# Antibody Fv variants against a Thermoproteus PaaI family thioesterase

Target, a PaaI family thioesterase from Thermoproteus: MAWESPRQLLSVINKRISESGILSFIGYQVVDLDIGYAEAVFHHDKRLERSGGIIHGGVIVTALDTTMGLAAMAATRGENNVTLELKVNFLEPLDGGLYKVKAKVLRKGLHTVVVDGELLKGQNVLAAKALGTYFIVRT

Starting heavy and light chains, each numbered sequentially: VH: QVQLVQSGAEVKKPGASVKVSCKASGYTFKDADIHWVRQAPGQGLEWMGRIEVLDGDTKYAPRLQDRVTMTRDTSTSTVYMELSSLRSEDTAVYYCAREFPATLDYWGQGTTVTVSS VL: DVVMTQSPLSLPVTLGQPASISCKSSQSSLKGKPPPFFNWFQQRPGQSPRRLIYWIYDRASGVPDRFSGSGSGTDFTLKISRVEAEDVGVYYCMQDNPDTGTFGQGTRLEIK

Predicted complex (target, then binder):
Amino acid sequence: MAWESPRQLLSVINKRISESGILSFIGYQVVDLDIGYAEAVFHHDKRLERSGGIIHGGVIVTALDTTMGLAAMAATRGENNVTLELKVNFLEPLDGGLYKVKAKVLRKGLHTVVVDGELLKGQNVLAAKALGTYFIVRT
Amino acid sequence: QVQLVQSGAEVKKPGASVKVSCKASGYTFKDADIHWVRQAPGQGLEWMGRIEVLDGDTKYAPRLQDRVTMTRDTSTSTVYMELSSLRSEDTAVYYCAREFPATLDYWGQGTTVTVSS
Amino acid sequence: DVVMTQSPLSLPVTLGQPASISCKSSQSSLKGKPPPFFNWFQQRPGQSPRRLIYWIYDRASGVPDRFSGSGSGTDFTLKISRVEAEDVGVYYCMQDNPDTGTFGQGTRLEIK
């Protein structure tokens, strides 16, 4: 990918996301990219719920993992990556509205990128926190 | 500081065309899209369309699609909106506004277009 | 066509008292398209509109915390916890997606 800044990739990345099965089903959209940073959103949808009317933990993990991988990609100027490790703590139930996912690179090594992830609900209520390691894939 | 500075007021006759410019500064021009919104006297806001500055792709309000054209010049960081076949109903203040990261975060000062016979 | 319906259209408020503006969308989503975003704009007399709230909840830079947004589905609300003289103006809700944008009719807020 060629760009002057990561923000110029937003429409291309969101087009790829709209063609994805799982990300399109979630309604996941990237709303900001910068070197080592990504931000995304998705709306509450009944199809994403577990029993009890809250968003399934697997959806939360998918949104965090994707956003954190994008932050890593933006920090490595477009290099592909795969998840090595991801830990998620679920802090608050997601029971309606719009959800924000923010990812920030903590450390970029020669082969790996360590990324911090947060999922927010409502007026910036922290609902999940993640730490992940992403392996840079040279193709 | 982000700024959108629009061209000056225009007076046109019915059937003519008008081309309004919107010059952007204070950010990387290709990073954001530009929307156009108009407001007839005493009326609310009407969305006209948007242009993706990076590649020039446009989307127009269906009601205006046959008469509106939006273009950009990346060398001058300027977006243009041209409205053809003007009618008295097109008398309005025309605004450009930036989308990034969220919709319409900065607005131009507005350009008054008056269509009178 | 999406229609955004605001109520009330005229809102006289006593200085220092709360105010609430409602916005209802005729459609909650568009098939085959990303879910829309919901925003609020303020237009003071004689000025360009400015963004007040975006993504239902988020205050734009420089917007005081007495403004708040809420909602889901087709029903959205802007609240002002304590109206001040500078809040006089017209308030617009907006729904947008990649293909189109739609504004509500506007709510004129005035001090009694």

All structures and outcomes were computed predictions, and nothing was measured in a lab.

## Heavy Pro101Leu and light Pro34Ser

Owing to heavy Pro101Leu and light Pro34Ser, the predicted complex weakened greatly, and the start remained the running best. Heavy Pro101 in CDR-H3 had grazed target Val31 and Asp32, while light Pro34 in CDR-L1 had rested on target Gln29. The variant could not be placed reliably, so neither change could be singled out.

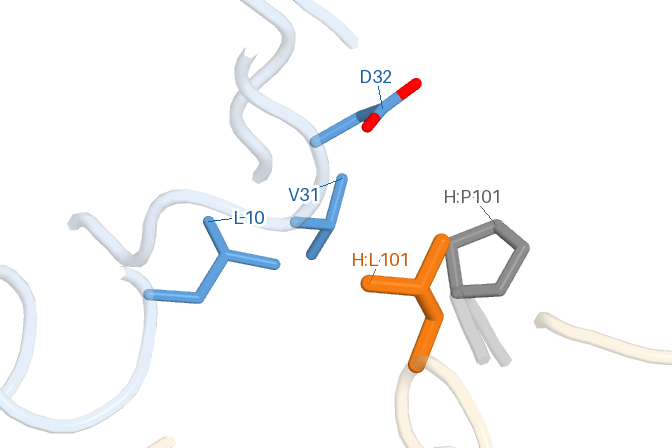
Heavy Pro101Leu near target Leu10, Val31 and Asp32, with the old side chain gray, the new one orange and target residues blue. Here and below, any dashes link polar atoms that lie close in one sampled model; a bond that most other predictions lack is treated as absent in the text.

## Light Tyr57His

The light Tyr57His change hurt predicted binding and was dropped. In CDR-L2, the tyrosine had hydrogen-bonded to the backbone of target Leu98 and lain against target Leu98, Gly122 and Gln123. The shorter histidine may have failed to span that patch, although its placement was too uncertain to tell.

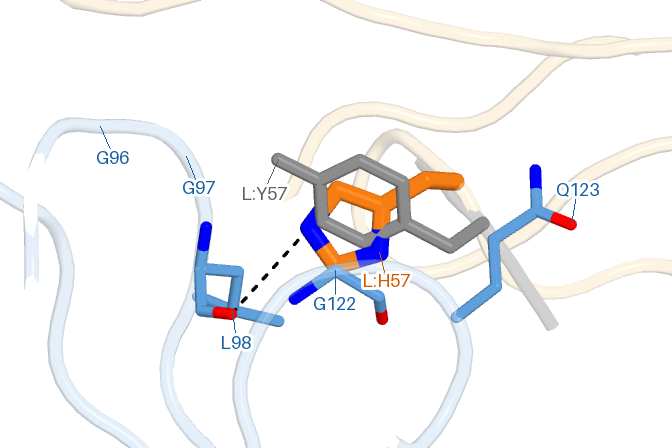
Light Tyr57His beside target Leu98, Gly122 and Gln123.

## Heavy Pro101Lys

Heavy Pro101Lys rendered the binder more potent in the prediction, giving a new running best. Where proline had only brushed the surface, lysine lay against target Asp32 and formed salt bridges with it and target Glu39. A long, positive side chain probably suited this acidic pair. Light Trp55 also gained contact with target Glu39.

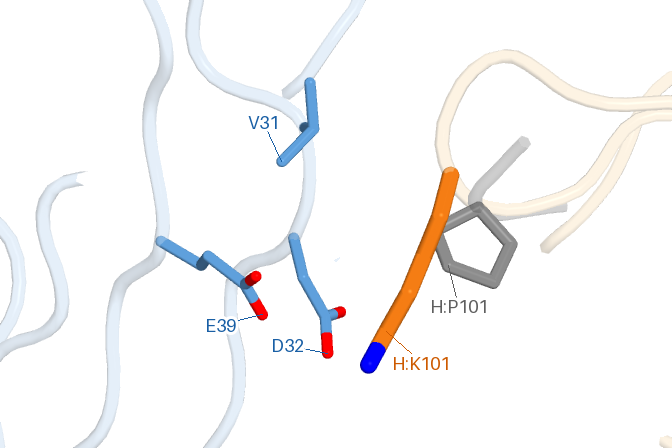
Heavy Pro101Lys with target Val31, Asp32 and Glu39.

## Light Leu30Ser

The light Leu30Ser variant was expected to bind about as well as the running best and was not kept. Neither side chain at this CDR-L1 position touched the target consistently, which fitted the neutral result.

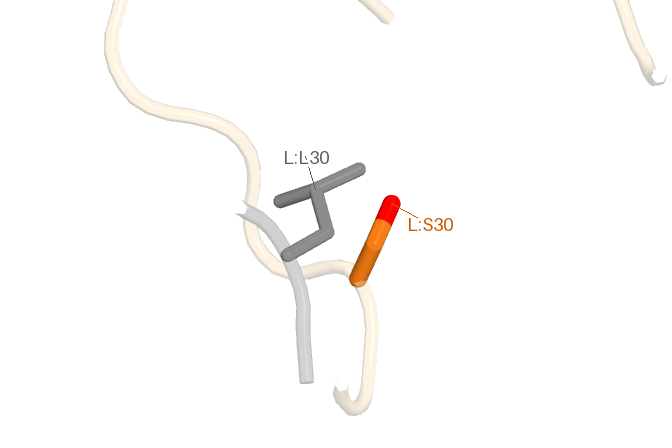
Light Leu30Ser, with the old binder overlaid on the new pose and no target residue close enough to draw.

## Light Tyr57Asp

Light Tyr57Asp was predicted to disfavor complex formation and was set aside. Aspartate formed a salt bridge with target Lys100 and a hydrogen bond to the backbone of target Gln123, while light Asp58 gained a hydrogen bond to target Asn124. These polar contacts apparently could not replace the tyrosine's packing and its bond to target Leu98.

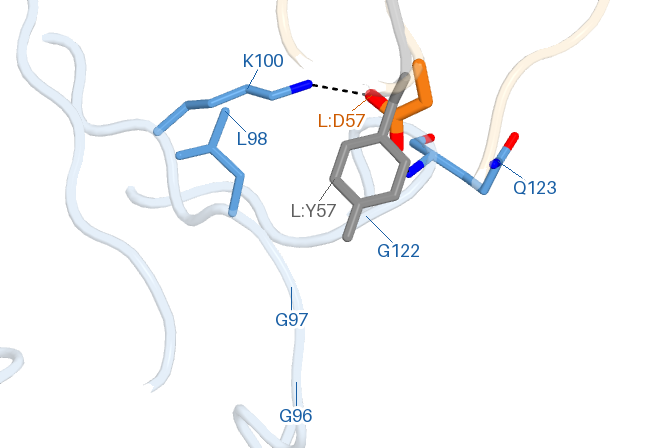
Light Tyr57Asp among target Leu98, Lys100, Gly122 and Gln123.

## Light Tyr57Phe

With light Tyr57Phe, the modelled complex weakened, so tyrosine stayed. Phenylalanine still touched target Gly122 but lost target Leu98 and Gln123. Since the two side chains differ only by a hydroxyl, its bond to the target backbone probably helped seat the whole ring.

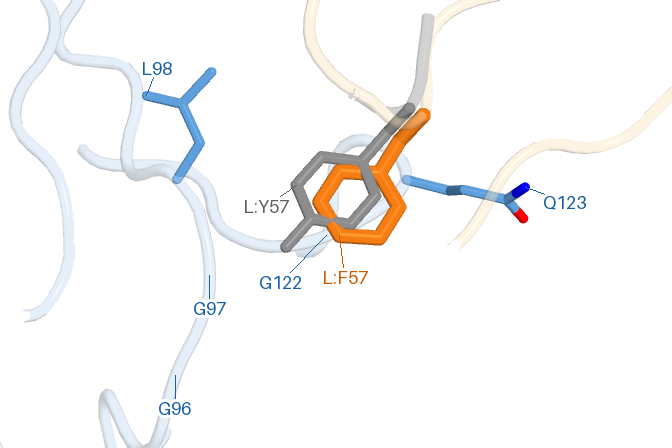
Light Tyr57Phe beside target Leu98, Gly122 and Gln123.

## Light Trp55Tyr and Ile56Glu

The light Trp55Tyr and Ile56Glu changes hurt predicted binding severely and were discarded. In CDR-L2, tryptophan had covered target Val31, Glu39, Leu98 and Lys100, whereas tyrosine reached only Val31 and Leu98. Isoleucine had skimmed target Leu98; glutamate packed against it and hydrogen-bonded to target His43. Light Phe37 gained contact with both.

However, heavy Lys101 lost its salt bridge to target Glu39, and light Pro35 its backbone hydrogen bond to target Gln29. The smaller ring, a charge beside a hydrophobic patch, or both may have been responsible.

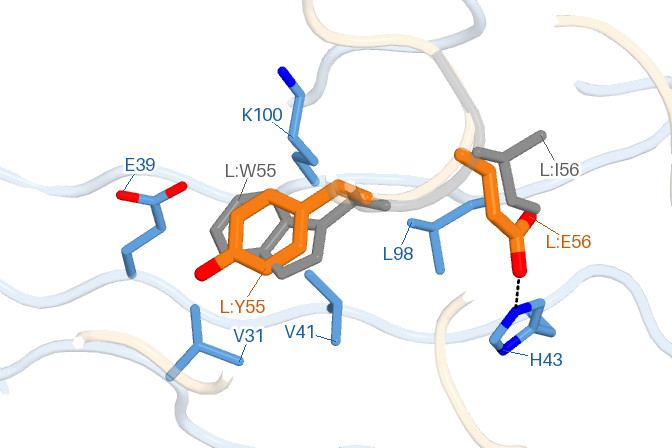
Light Trp55Tyr and Ile56Glu with target Val31, Glu39, His43, Leu98 and Lys100.

## Light Asp58Trp

Light Asp58Trp lowered the binder's predicted potency and was not carried forward. The CDR-L2 aspartate had formed a salt bridge with target Lys100. Tryptophan instead leaned on target Lys100 and Gly122, and light Tyr57 added contact with target Gly97. The charge pair seemed to be worth more than the extra packing.

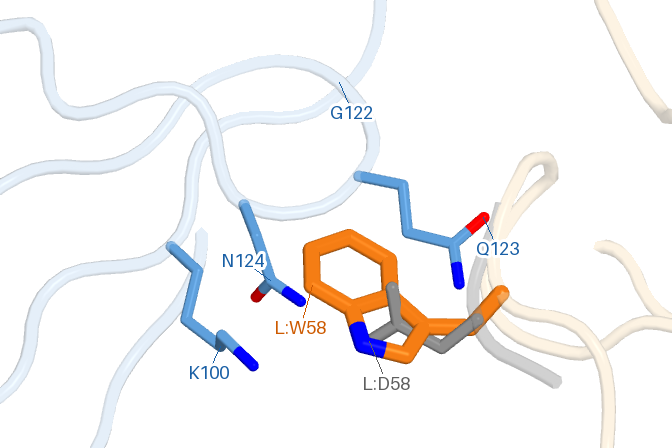
Light Asp58Trp near target Lys100, Gly122, Gln123 and Asn124.

## Light Ser29Leu and Leu30Ser

The variant with light Ser29Leu and Leu30Ser was expected to bind more avidly than the running best, and replaced it. Neither position had engaged the target steadily before. Now light Leu29 grazed target His43, and light Ser30 packed against it. Light Lys31 gained a salt bridge with target Asp45, although it also approached the like-charged target Arg47, and heavy Lys101 lost its bridge to target Glu39.

Because Leu30Ser alone had been neutral, light Leu29 probably helped reposition CDR-L1, either by itself or together with the serine.

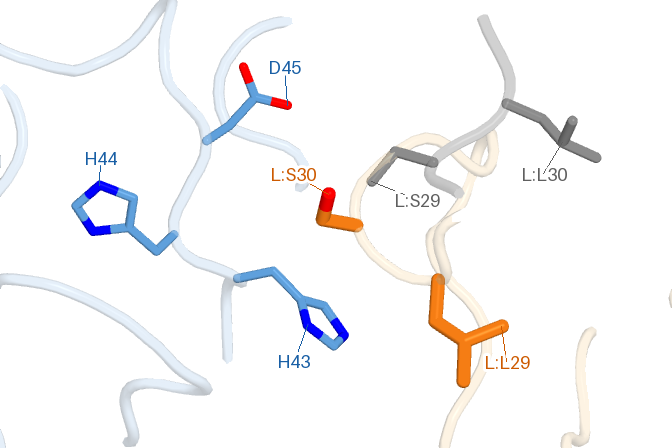
Light Ser29Leu and Leu30Ser near target His43, His44 and Asp45, with the old binder overlaid on the new pose.

## Heavy Phe100Glu and light Phe37Gln

Heavy Phe100Glu with light Phe37Gln disfavored complex formation in the prediction, and both phenylalanines stayed. The CDR-H3 glutamate exchanged packing against target Arg7 for a salt bridge, and heavy Lys101 regained its bridge to target Glu39. In CDR-L1, light Phe37 had covered target Gln29, Val31 and Val41, but glutamine made only glancing contacts. Lost aromatic packing at either site may have outweighed the new charge pairs.

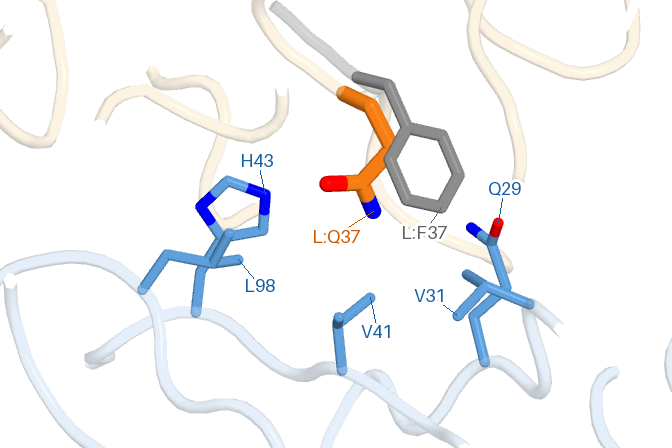
Light Phe37Gln with target Gln29, Val31, Val41, His43 and Leu98.

## Light Tyr57Leu

Owing to light Tyr57Leu, the computed complex weakened sharply, and the running best stood. Leucine kept only the contact with target Gly122, giving up packing and hydrogen bonds with target Leu98 and Gln123. Heavy Asp31 picked up contact with target Arg7, but a hydrophobic side chain alone appeared to be a poor substitute for the ring and hydroxyl.

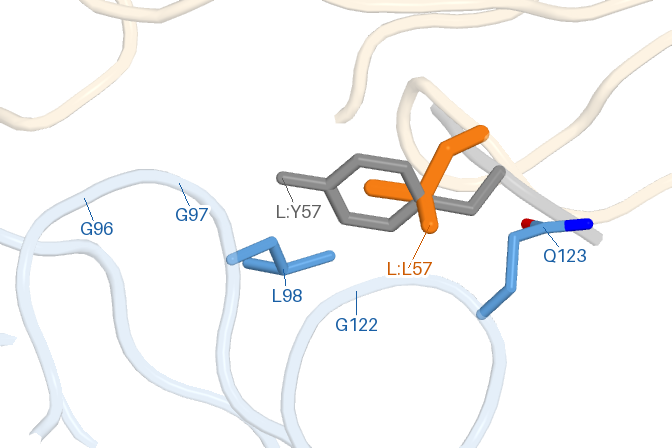
Light Tyr57Leu beside target Leu98, Gly122 and Gln123.

## Light Pro36Ser

The light Pro36Ser change helped predicted binding and joined the running best. Both residues made the same backbone hydrogen bond to target His43. Elsewhere, light framework Ser72 gained a hydrogen bond to the backbone of target Gly97, while light Pro34 and Pro35 lost their packing against target Gln29 and His43, respectively. CDR-L1 may have relaxed, but the contacts did not clearly explain the gain.

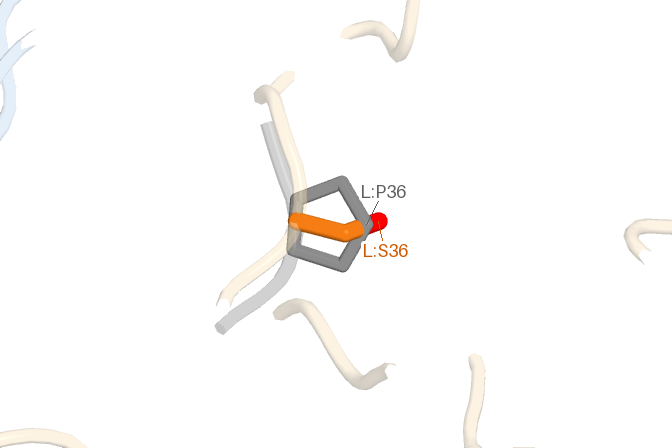
Light Pro36Ser, with no target residue near enough to draw.

## Light Leu29Glu and Ser36His

Light Leu29Glu and Ser36His rendered the modelled binder far less potent and were rejected. Histidine kept the backbone bond to target His43, and light Pro35 regained packing there, but glutamate lost leucine's light touch on that residue. Light Ser30 came away from target His43 and Asp45, and light Lys31 lost its salt bridge to Asp45. Either change may have displaced this stretch of loop.

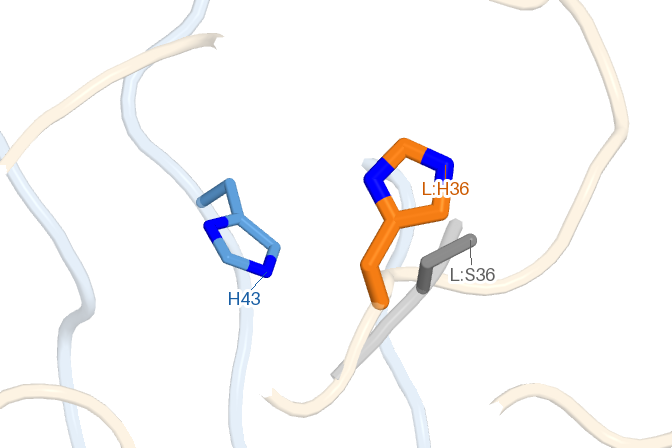
Light Ser36His beside target His43.

## Light Leu29Gln

The light Leu29Gln variant was expected to bind far less avidly than the running best, so leucine stayed. Glutamine packed more fully against target His43, and light Pro35 gained packing against target Gln29. Yet light Ser30 and Lys31 again lost their hold on the target's His43 and Asp45 patch. This suggested that leucine mattered mainly by positioning its neighbors.

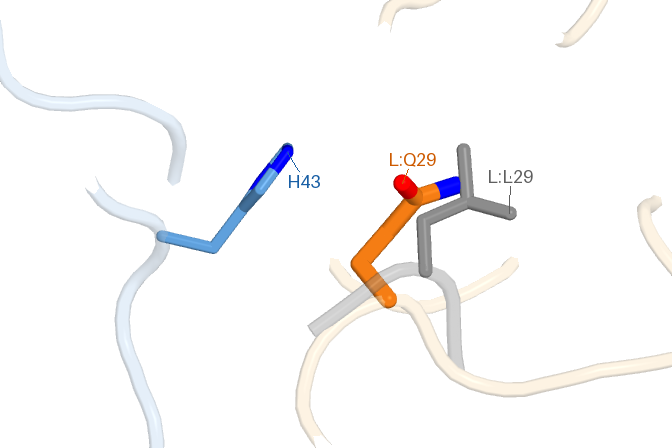
Light Leu29Gln beside target His43.

## Heavy Leu54His

Heavy Leu54His left predicted complex formation essentially unaffected and was not adopted. Both side chains rested on target Gln8 from CDR-H2, and an added contact between heavy Asp31 and target Arg7 brought no evident benefit.

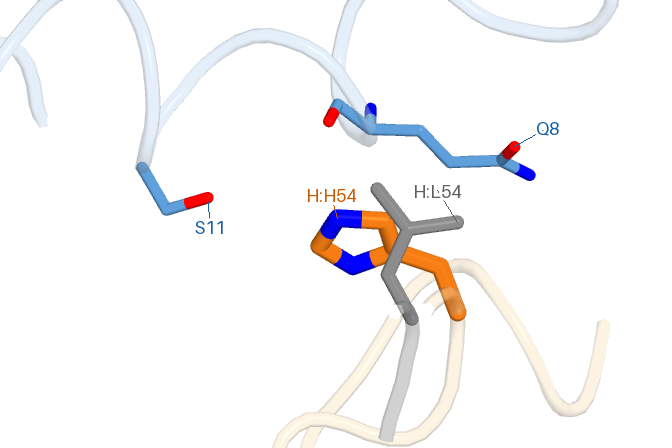
Heavy Leu54His near target Gln8 and Ser11.

## Heavy Pro101Lys with light Ser29Leu, Leu30Ser and Pro36Ser

The overall best carried these four changes. Its interface was confidently modelled, and its predicted binding was far better than that of the start.

Final sequences: VH: QVQLVQSGAEVKKPGASVKVSCKASGYTFKDADIHWVRQAPGQGLEWMGRIEVLDGDTKYAPRLQDRVTMTRDTSTSTVYMELSSLRSEDTAVYYCAREFKATLDYWGQGTTVTVSS VL: DVVMTQSPLSLPVTLGQPASISCKSSQSLSKGKPPSFFNWFQQRPGQSPRRLIYWIYDRASGVPDRFSGSGSGTDFTLKISRVEAEDVGVYYCMQDNPDTGTFGQGTRLEIK

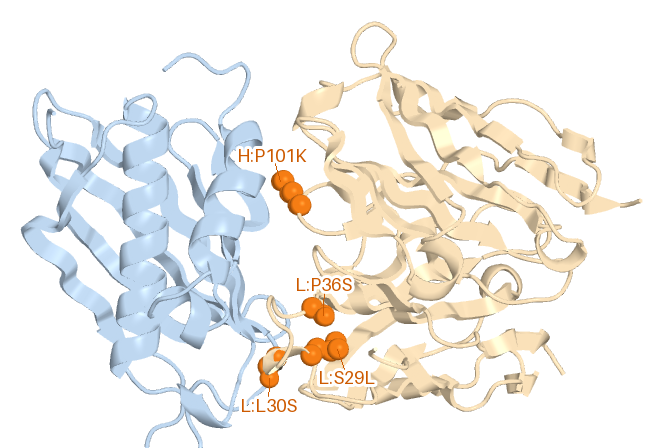
The whole final complex, with the target pale blue, the binder pale orange and side chains that differ from the start as orange spheres.

The predictions favored aromatic side chains over the target's strands and adjoining loops: light Phe37 on target Gln29, Val31 and Val41, light Trp55 on target Val31 and Leu98, and light Tyr57 bonded to the backbone of target Leu98. The evidence was firmest for tyrosine, as the other two were changed only in pairs.

They also favored complementary charges, with heavy Lys101 at target Asp32, light Asp58 at target Lys100 and light Lys31 at target Asp45. CDR-L1 did best with hydrophobic light Leu29 and small, polar light Ser30 and Ser36. Along the target's helix, heavy Phe100 met Arg7, the untested heavy Glu52 and Asp57 paired with Lys15, and heavy position 54 accepted leucine or histidine against Gln8.

The predictions argued against replacing light Tyr57, putting a polar residue at light position 29, exchanging the light Asp58 salt bridge for bulk, or trading aromatic packing for extra polar contacts.